Scientist: The target is YlqD from Brevibacillus, and the site spans helices and neighbouring strands. Our binder is an 81-residue miniprotein.

Target: MLTIYRSVQVKIIMTEAARAVLVDQYQRQIQQQKDEWQRWQFQAKKILADAKKKSAERYSLAQEKIAREERQRQEKLENLQYQLLQAEKLPIGSELDYQTVQSPVNIQVGDVWDEIMAGTEILIKDGRVHEIRQRT

Starting binder: SPSLVLMLRAAIVNQLLAQSEGNPAEDVAAEIRRQQEGSGVDVDAFVIPDPDDPDFVIIRVDLRRGDDVITVTKEWPKDNQ

This is the structural model for those sequences.
């Protein structure tokens, strides 16, 4: 009798509770980005005003830096909004691949190799092992 | 909880990896970084050689939130585009 290790796929079942956690997390990050963007816009107006007092060249350079920062912030916000929409569309009961773990198994002469190494799946629902599934 | 959020984000990364089969590994890593930007989870995605198979690379994604870390890896055929 010999102990070997086999891979086991761990999946998460999407529930209303899990989706609500994910949606809430994205909503909080969206609000944080909006708040940060408002603060940055105030700073950008000050930077432009100061650069304009110095020279036309400094003003132009400041405008370019501000435009790049504005695009980056808009892209972050749009990406979060897209991810929120995707989270809201996740079907309840869908199975999401989470992780692969290693499980010990004892083998002996005469065992059927393909049955030992057949895929085993662990389904987690709301933080609990819901099902241990054997694939054939 | 922070653990559930991180687990769900890791699962979303696995879905993106599956949907990106056939794309160059570096493009997939960059897309993962882009999609997770600003998400409140620290994401580091990169491509490393597969030490066990010279025809493959590994896409590695480290997801961090506070003290919690989840690593997702996927073996990927070398880019030959």
């Amino acid at each position: 009798m010999l102990t070997i290790y086999r891979s086991v796929q761990v999946k998460i079942i999407m529930t209303e509770a899990a989706r609500a956690v994910l949606v809430d997390q994205y909503q909080r990050q969206i609000q944080q980005q909006k708040d940060e963007w408002q603060r940055w816009q105030f700073q950008a107006k000050k930077i432009l005003a100061d650069a304009k007092k110095k020279s036309a060249e400094r003003y132009s350079l400041a405008q370019e830096k501000i435009a790049r920062e504005e695009r980056q912030r808009q892209e972050k916000l749009e990406n979060l909004q897209y991810q929120l929409l995707q989270a809201e569309k996740l079907p309840i009961g869908s199975e999401l691949d989470y992780q692969t773990v290693q499980s010990p198994v004892n083998i002996q002469v005469g065992d059927v190799w393909d049955e030992i190494m057949a895929g085993t799946e662990i389904l987690i629902k709301d933080g609990r092992v819901h099902e241990i599934r054997q694939r054939t | 909880s922070p653990s559930l959020v991180l687990m769900l984000r890791a699962a979303i990364v696995n879905q993106l990896l599956a949907q990106s089969e056939g794309n160059p590994a570096e493009d997939v890593a960059a897309e993962i970084r882009r999609q997770q930007e600003g998400s409140g989870v620290d994401v580091d995605a990169f491509v490393i050689p597969d030490p066990d198979d010279p025809d493959f690379v590994i896409i590695r994604v480290d997801l961090r939130r506070g003290d919690d870390v989840i690593t997702v890896t996927k073996e990927w055929p070398k880019d030959n585009q």

Colleague: Structures and outcomes here are all computed, with no lab measurement. The binder's first helix lies against target Ile12, Val21, Leu22, Leu96 and Tyr98, a largely hydrophobic surface. This starting design is our initial reference.

Scientist: Does p.Leu8Tyr+p.Arg9Ile hurt or help binding?

Colleague: It is predicted to help, and becomes the reference. In the first helix, Tyr8 keeps leucine's contacts with target Ala18 and Leu22, adds Ile12, Met14 and Leu96, and hydrogen-bonds to the Ile13 backbone. That may outweigh position 9 losing its hydrogen bond to target Tyr26, though neither substitution is isolated.

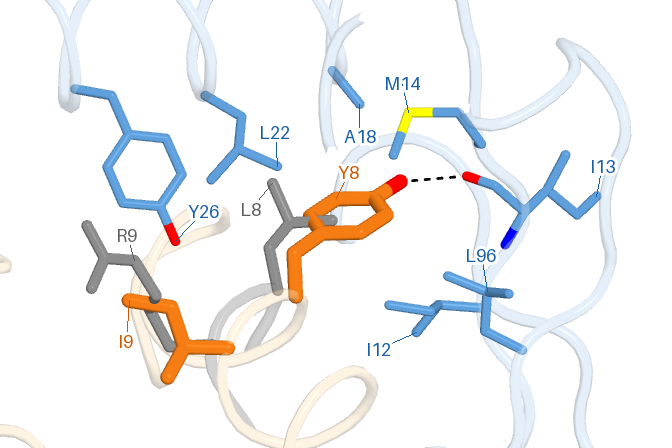
p.Leu8Tyr+p.Arg9Ile near target Ile13, Leu22 and Tyr26, with old side chains gray, new ones orange and target residues blue. Dashes in these pictures mark polar contacts in a single prediction; some don't hold up in repeat predictions, and the text doesn't count them.

Scientist: True or false: p.Met7Leu would outperform the reference.

Colleague: False, it is predicted to underperform badly. Met7 rests against target Tyr98, whereas the mutant cannot be placed reliably. Perhaps branched leucine fits this arrangement less easily than flexible methionine.

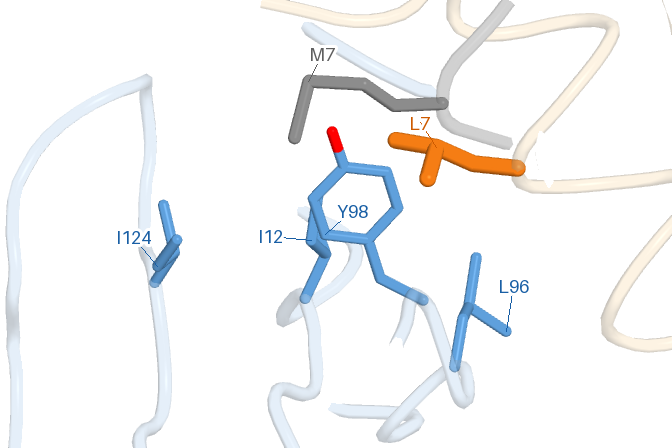
p.Met7Leu beside target Ile12, Tyr98 and Ile124.

Scientist: Where does p.Gln35Asn+p.Arg65Tyr stand?

Colleague: Ahead in the predictions, so both carry forward. In the second helix, position 35 trades contact with target Gln83 for a backbone hydrogen bond to Asn79. On the second strand, Tyr65 hydrogen-bonds to target Gln25 as arginine does, but also lies against it. Either could contribute.

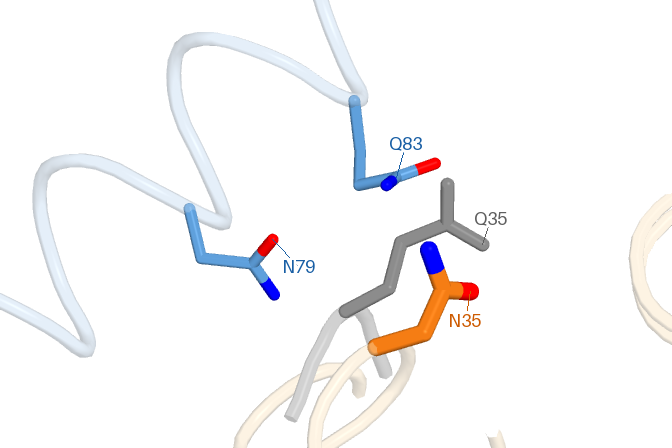
p.Gln35Asn with target Asn79 and Gln83.

Scientist: On this reference, does p.Met7Leu improve or spoil binding?

Colleague: It is again predicted to spoil it severely. Met7 nestles among target Ile12, Tyr98 and Ile124, while leucine leaves the binding arrangement uncertain. We keep methionine.

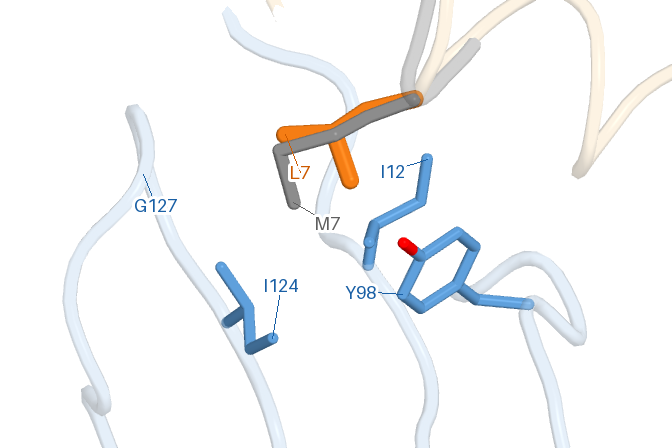
p.Met7Leu among target Ile12, Tyr98 and Ile124.

Scientist: Is p.Leu4Ala+p.Ile9Met predicted to be the better binder?

Colleague: No, predicted worse. Leu4 covers target Ala18 and Val21, but alanine only grazes Val21. Position 9 makes little contact either way, so lost hydrophobic coverage at position 4 is the likelier cause.

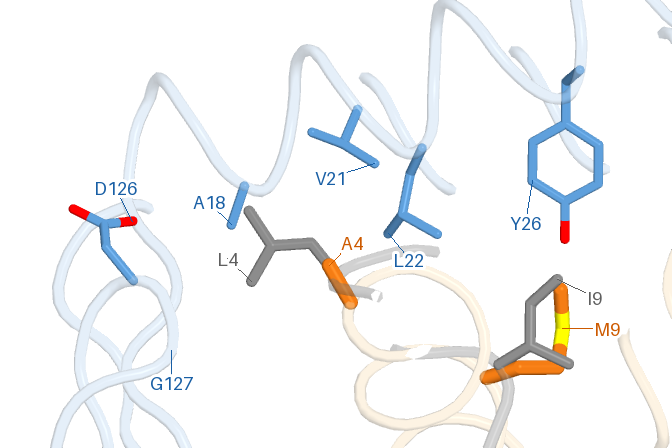
p.Leu4Ala+p.Ile9Met near target Ala18, Val21 and Tyr26.

Scientist: Does p.Ala11Thr+p.Arg34Tyr hurt or help?

Colleague: The prediction is that it hurts. Thr11 adds target Asp97 and Tyr98 to alanine's Ile12 and Leu96, but the binder shifts, and Tyr8 loses its hold on target Ile12, Ile13 and Met14. Position 34 goes from faint contact to nothing steady. The gains apparently fail to offset the losses.

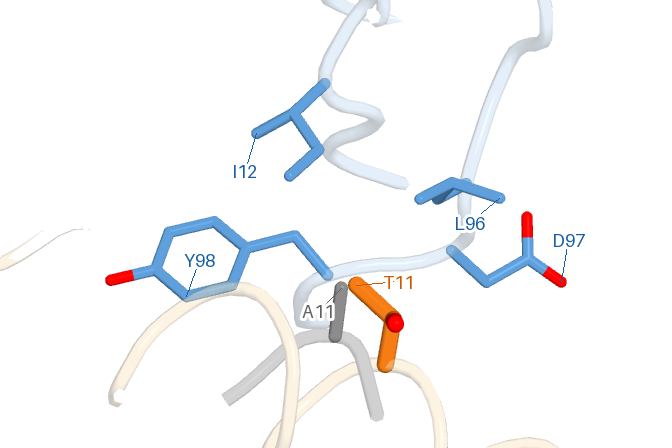
p.Ala11Thr with target Ile12, Leu96, Asp97 and Tyr98.

Scientist: True or false: p.Asn14Leu would beat the reference.

Colleague: False, it is expected to fall far short. Asn14, in the first helix, hydrogen-bonds to the backbone of target Tyr98. Leucine touches that residue but has no polar side-chain group, suggesting that the bond matters.

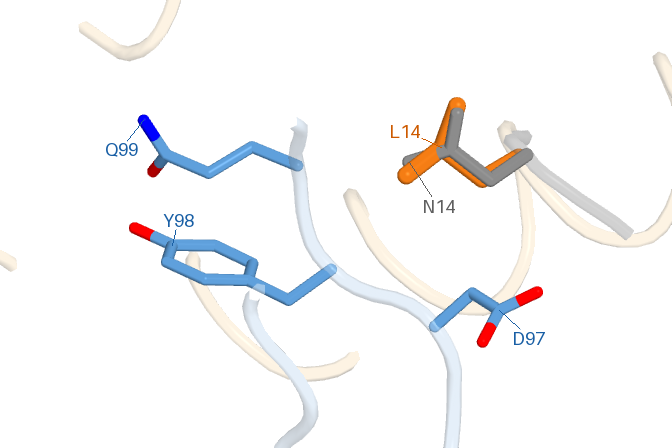
p.Asn14Leu beside target Asp97, Tyr98 and Gln99.

Scientist: Where does p.Tyr8Leu+p.Ala11Trp land?

Colleague: Ahead, as modelled, making it the reference. Trp11 spreads over target Leu22, Leu96 and Tyr98 and hydrogen-bonds to the Asp97 backbone. Leu8 gives up tyrosine's hydrogen bond but contacts target Ile12, Ala18, Val21 and Leu22. The binder shifts, bringing its Ile12 onto target Leu22, while Tyr65 loses its bond to target Gln25. Plausibly, the smaller residue at 8 makes room for the larger at 11.

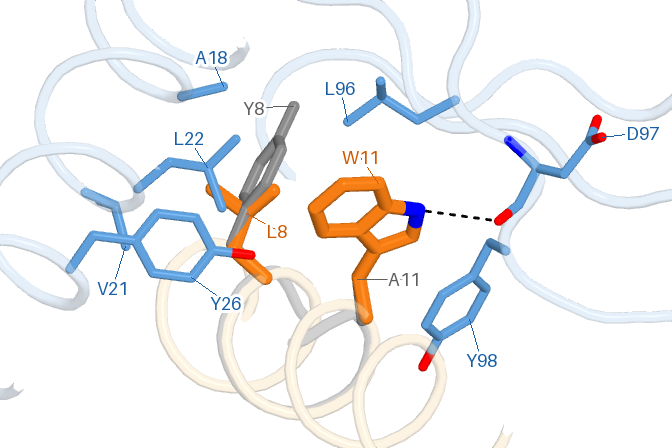
p.Tyr8Leu+p.Ala11Trp near target Leu22, Leu96, Asp97 and Tyr98, with the old binder laid onto the new pose.

Scientist: With those in place, does p.Met7Leu improve or spoil binding?

Colleague: It is predicted to improve it, and we keep it. Leu7 meets the same target Ile12, Tyr98 and Ile124 as methionine, while binder Trp11 gains target Ile12 and binder Val5 gains target Val21. The substitution that fares so poorly alongside Tyr8 and Ala11 presumably suits the repositioned helix.

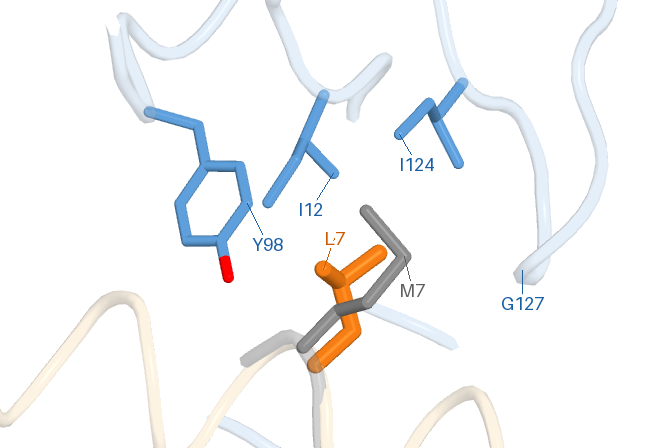
p.Met7Leu with target Ile12, Tyr98, Ile124 and Gly127.

Scientist: Is p.Val5Ile+p.Gln36Met predicted to bind better?

Colleague: No, predicted comparable, so the reference stays. Ile5 touches target Val21 more lightly than valine does, and position 36 only brushes target Gln25 and Gln29 either way. Both positions seem peripheral.

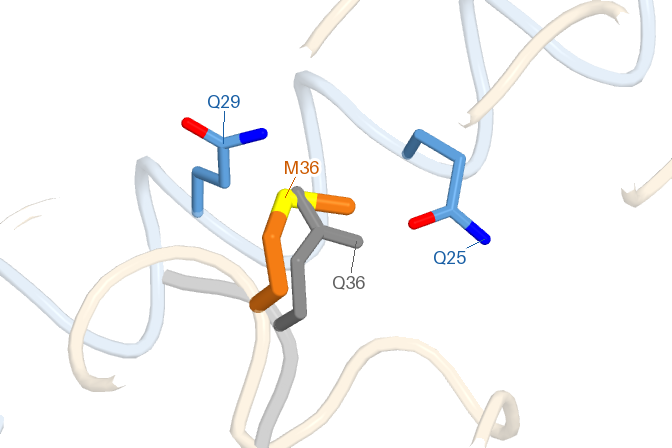
p.Gln36Met near target Gln25 and Gln29.

Scientist: Does p.Ser3Leu+p.Asn35Phe hurt or help?

Colleague: It hurts predicted binding. Leu3 loses serine's faint contact with target Gly127, and Phe35 meets target Gln29 just as asparagine does, so the added hydrophobic bulk finds no new partner. Binder Leu8 also loses target Ile12, but the cause is unclear.

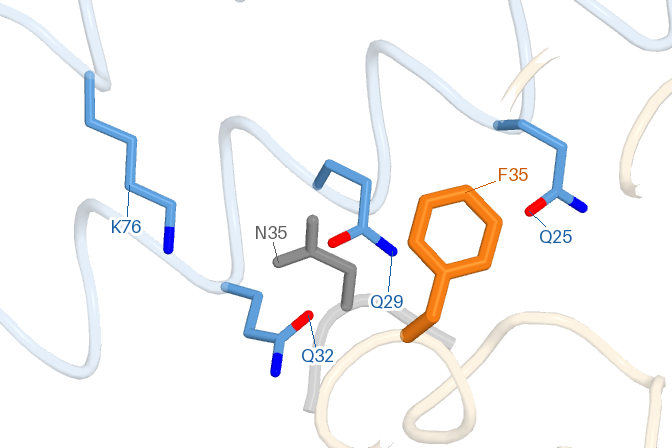
p.Asn35Phe among target Gln25, Gln29, Gln32 and Lys76.

Scientist: True or false: p.Glu31Tyr+p.Arg34Gln would outperform the reference.

Colleague: False, it is predicted to be far weaker. In the second helix, Glu31 forms a salt bridge with target Lys76, which neutral tyrosine cannot. Tyr31 instead hydrogen-bonds to target Gln25 and Gln34 to target Glu36, and Arg34's like-charge approach to Lys76 disappears. That apparently cannot repay losing the bridge and the backbone hydrogen bonds of binder Arg34, Gly38 and Ser39.

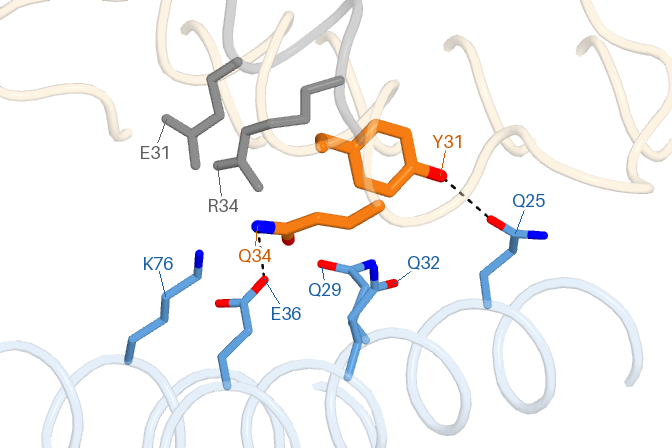
p.Glu31Tyr+p.Arg34Gln near target Gln25, Glu36 and Lys76, with the old binder laid onto the new pose.

Scientist: Where does p.Ile9Leu+p.Ile12Val stand?

Colleague: Behind, by prediction. Position 9 keeps target Gln25. Binder Ile12 spans target Leu22, Gln25 and Tyr26, but shorter valine reaches only Gln25, and binder Leu8 loses contacts too. New hydrogen bonds from the second helix seemingly cannot replace that hydrophobic fit.

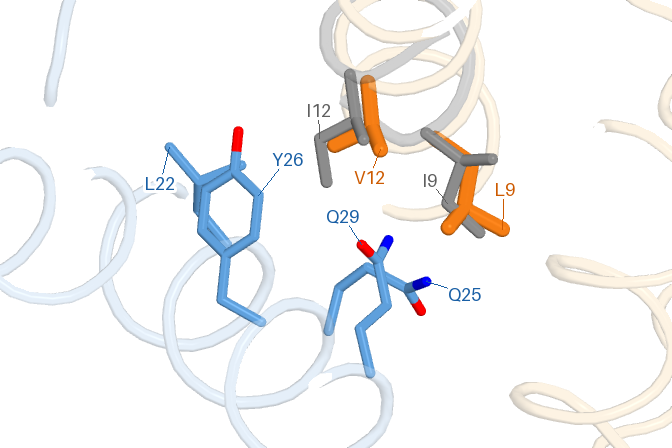
p.Ile9Leu+p.Ile12Val beside target Leu22, Gln25 and Tyr26.

Scientist: Does p.Ile12Leu+p.Glu37Gly improve or spoil binding?

Colleague: It is expected to spoil it. Leu12 retains isoleucine's partners, and loop position 37 barely engages the target either way, so their own contacts don't explain it. Elsewhere, binder Val5 and Leu7 lose hydrophobic contacts, perhaps reflecting leucine's different shape or glycine's flexibility.

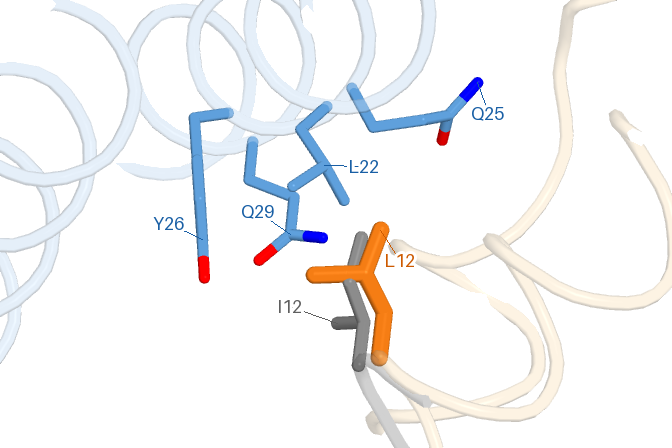
p.Ile12Leu with target Leu22, Gln25 and Tyr26.

Scientist: Is p.Ile12Thr+p.Gln36Ser predicted to be the better binder?

Colleague: No, predicted much worse. Smaller, polar Thr12 only skims the target Leu22 and Tyr26 surface that isoleucine covers. Ser36 loses contacts that are already faint, so I suspect position 12, without being able to separate the two.

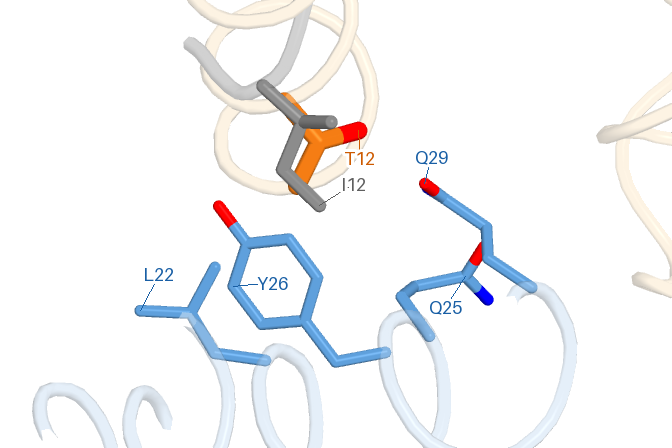
p.Ile12Thr near target Leu22, Gln25, Tyr26 and Gln29.

Scientist: Does p.Leu7Ala+p.Ile12Phe hurt or help?

Colleague: It hurts greatly in the prediction, and the binder sits differently. Ala7 leaves target Ile12, Tyr98 and Ile124 for Leu96, while Phe12 leaves the Leu22 patch for target Gln86. Shrinking one anchor while enlarging another probably spoils the helix's fit.

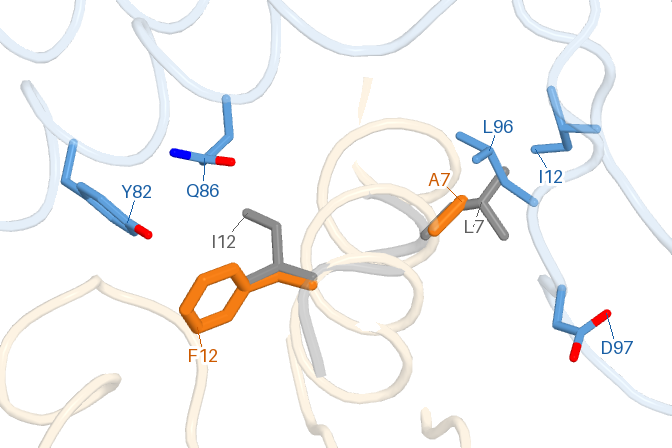
p.Leu7Ala+p.Ile12Phe with target Ile12, Gln86 and Leu96, with the old binder laid onto the new pose.

Scientist: True or false: p.Leu7Phe+p.Ala10Trp would outperform the reference.

Colleague: False, it is predicted to fare far worse, with no dependable placement. Leu7 and Ala10 both sit against target Tyr98, so two large rings may overcrowd that spot.

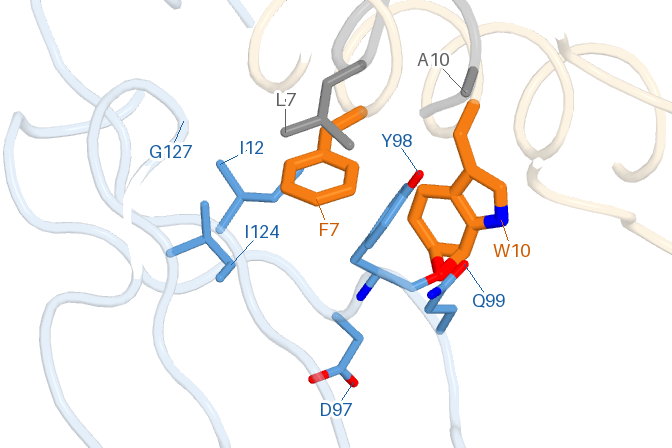
p.Leu7Phe+p.Ala10Trp near target Ile12, Tyr98 and Ile124.

Scientist: Which design is best overall?

Colleague: The one carrying p.Met7Leu+p.Arg9Ile+p.Ala11Trp+p.Gln35Asn+p.Arg65Tyr, with position 8 back to leucine. It has a confidently modelled interface and is predicted to bind far better than the start.

Final binder: SPSLVLLLIAWIVNQLLAQSEGNPAEDVAAEIRRNQEGSGVDVDAFVIPDPDDPDFVIIRVDLRYGDDVITVTKEWPKDNQ

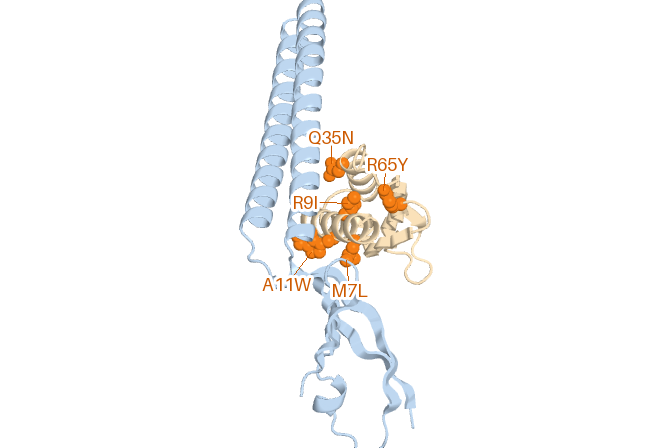
The whole final complex, with target pale blue, binder pale orange and side chains differing from the start as orange spheres.

Scientist: So what does this target want from a binder?

Colleague: The predictions favor a closely fitted hydrophobic face on the first helix. Binder Leu4 and Leu8 cover the surface around target Val21, Trp11 reaches target Leu96 and the Asp97 backbone, and Ile12 covers target Leu22 and Tyr26. Leu7 fits against target Ile12, Tyr98 and Ile124, but is favored only once Leu8 and Trp11 are present. At the edges, they favor binder Asn14 bonding to the target Tyr98 backbone and acidic Glu31 facing target Lys76.

They disfavor removing those polar partners, shrinking position 4, replacing binder Ile12, or crowding positions 7 and 10 with aromatic rings. Apart from the Asn14 and Leu7 findings, these lessons rest on paired substitutions, so individual credit remains an inference.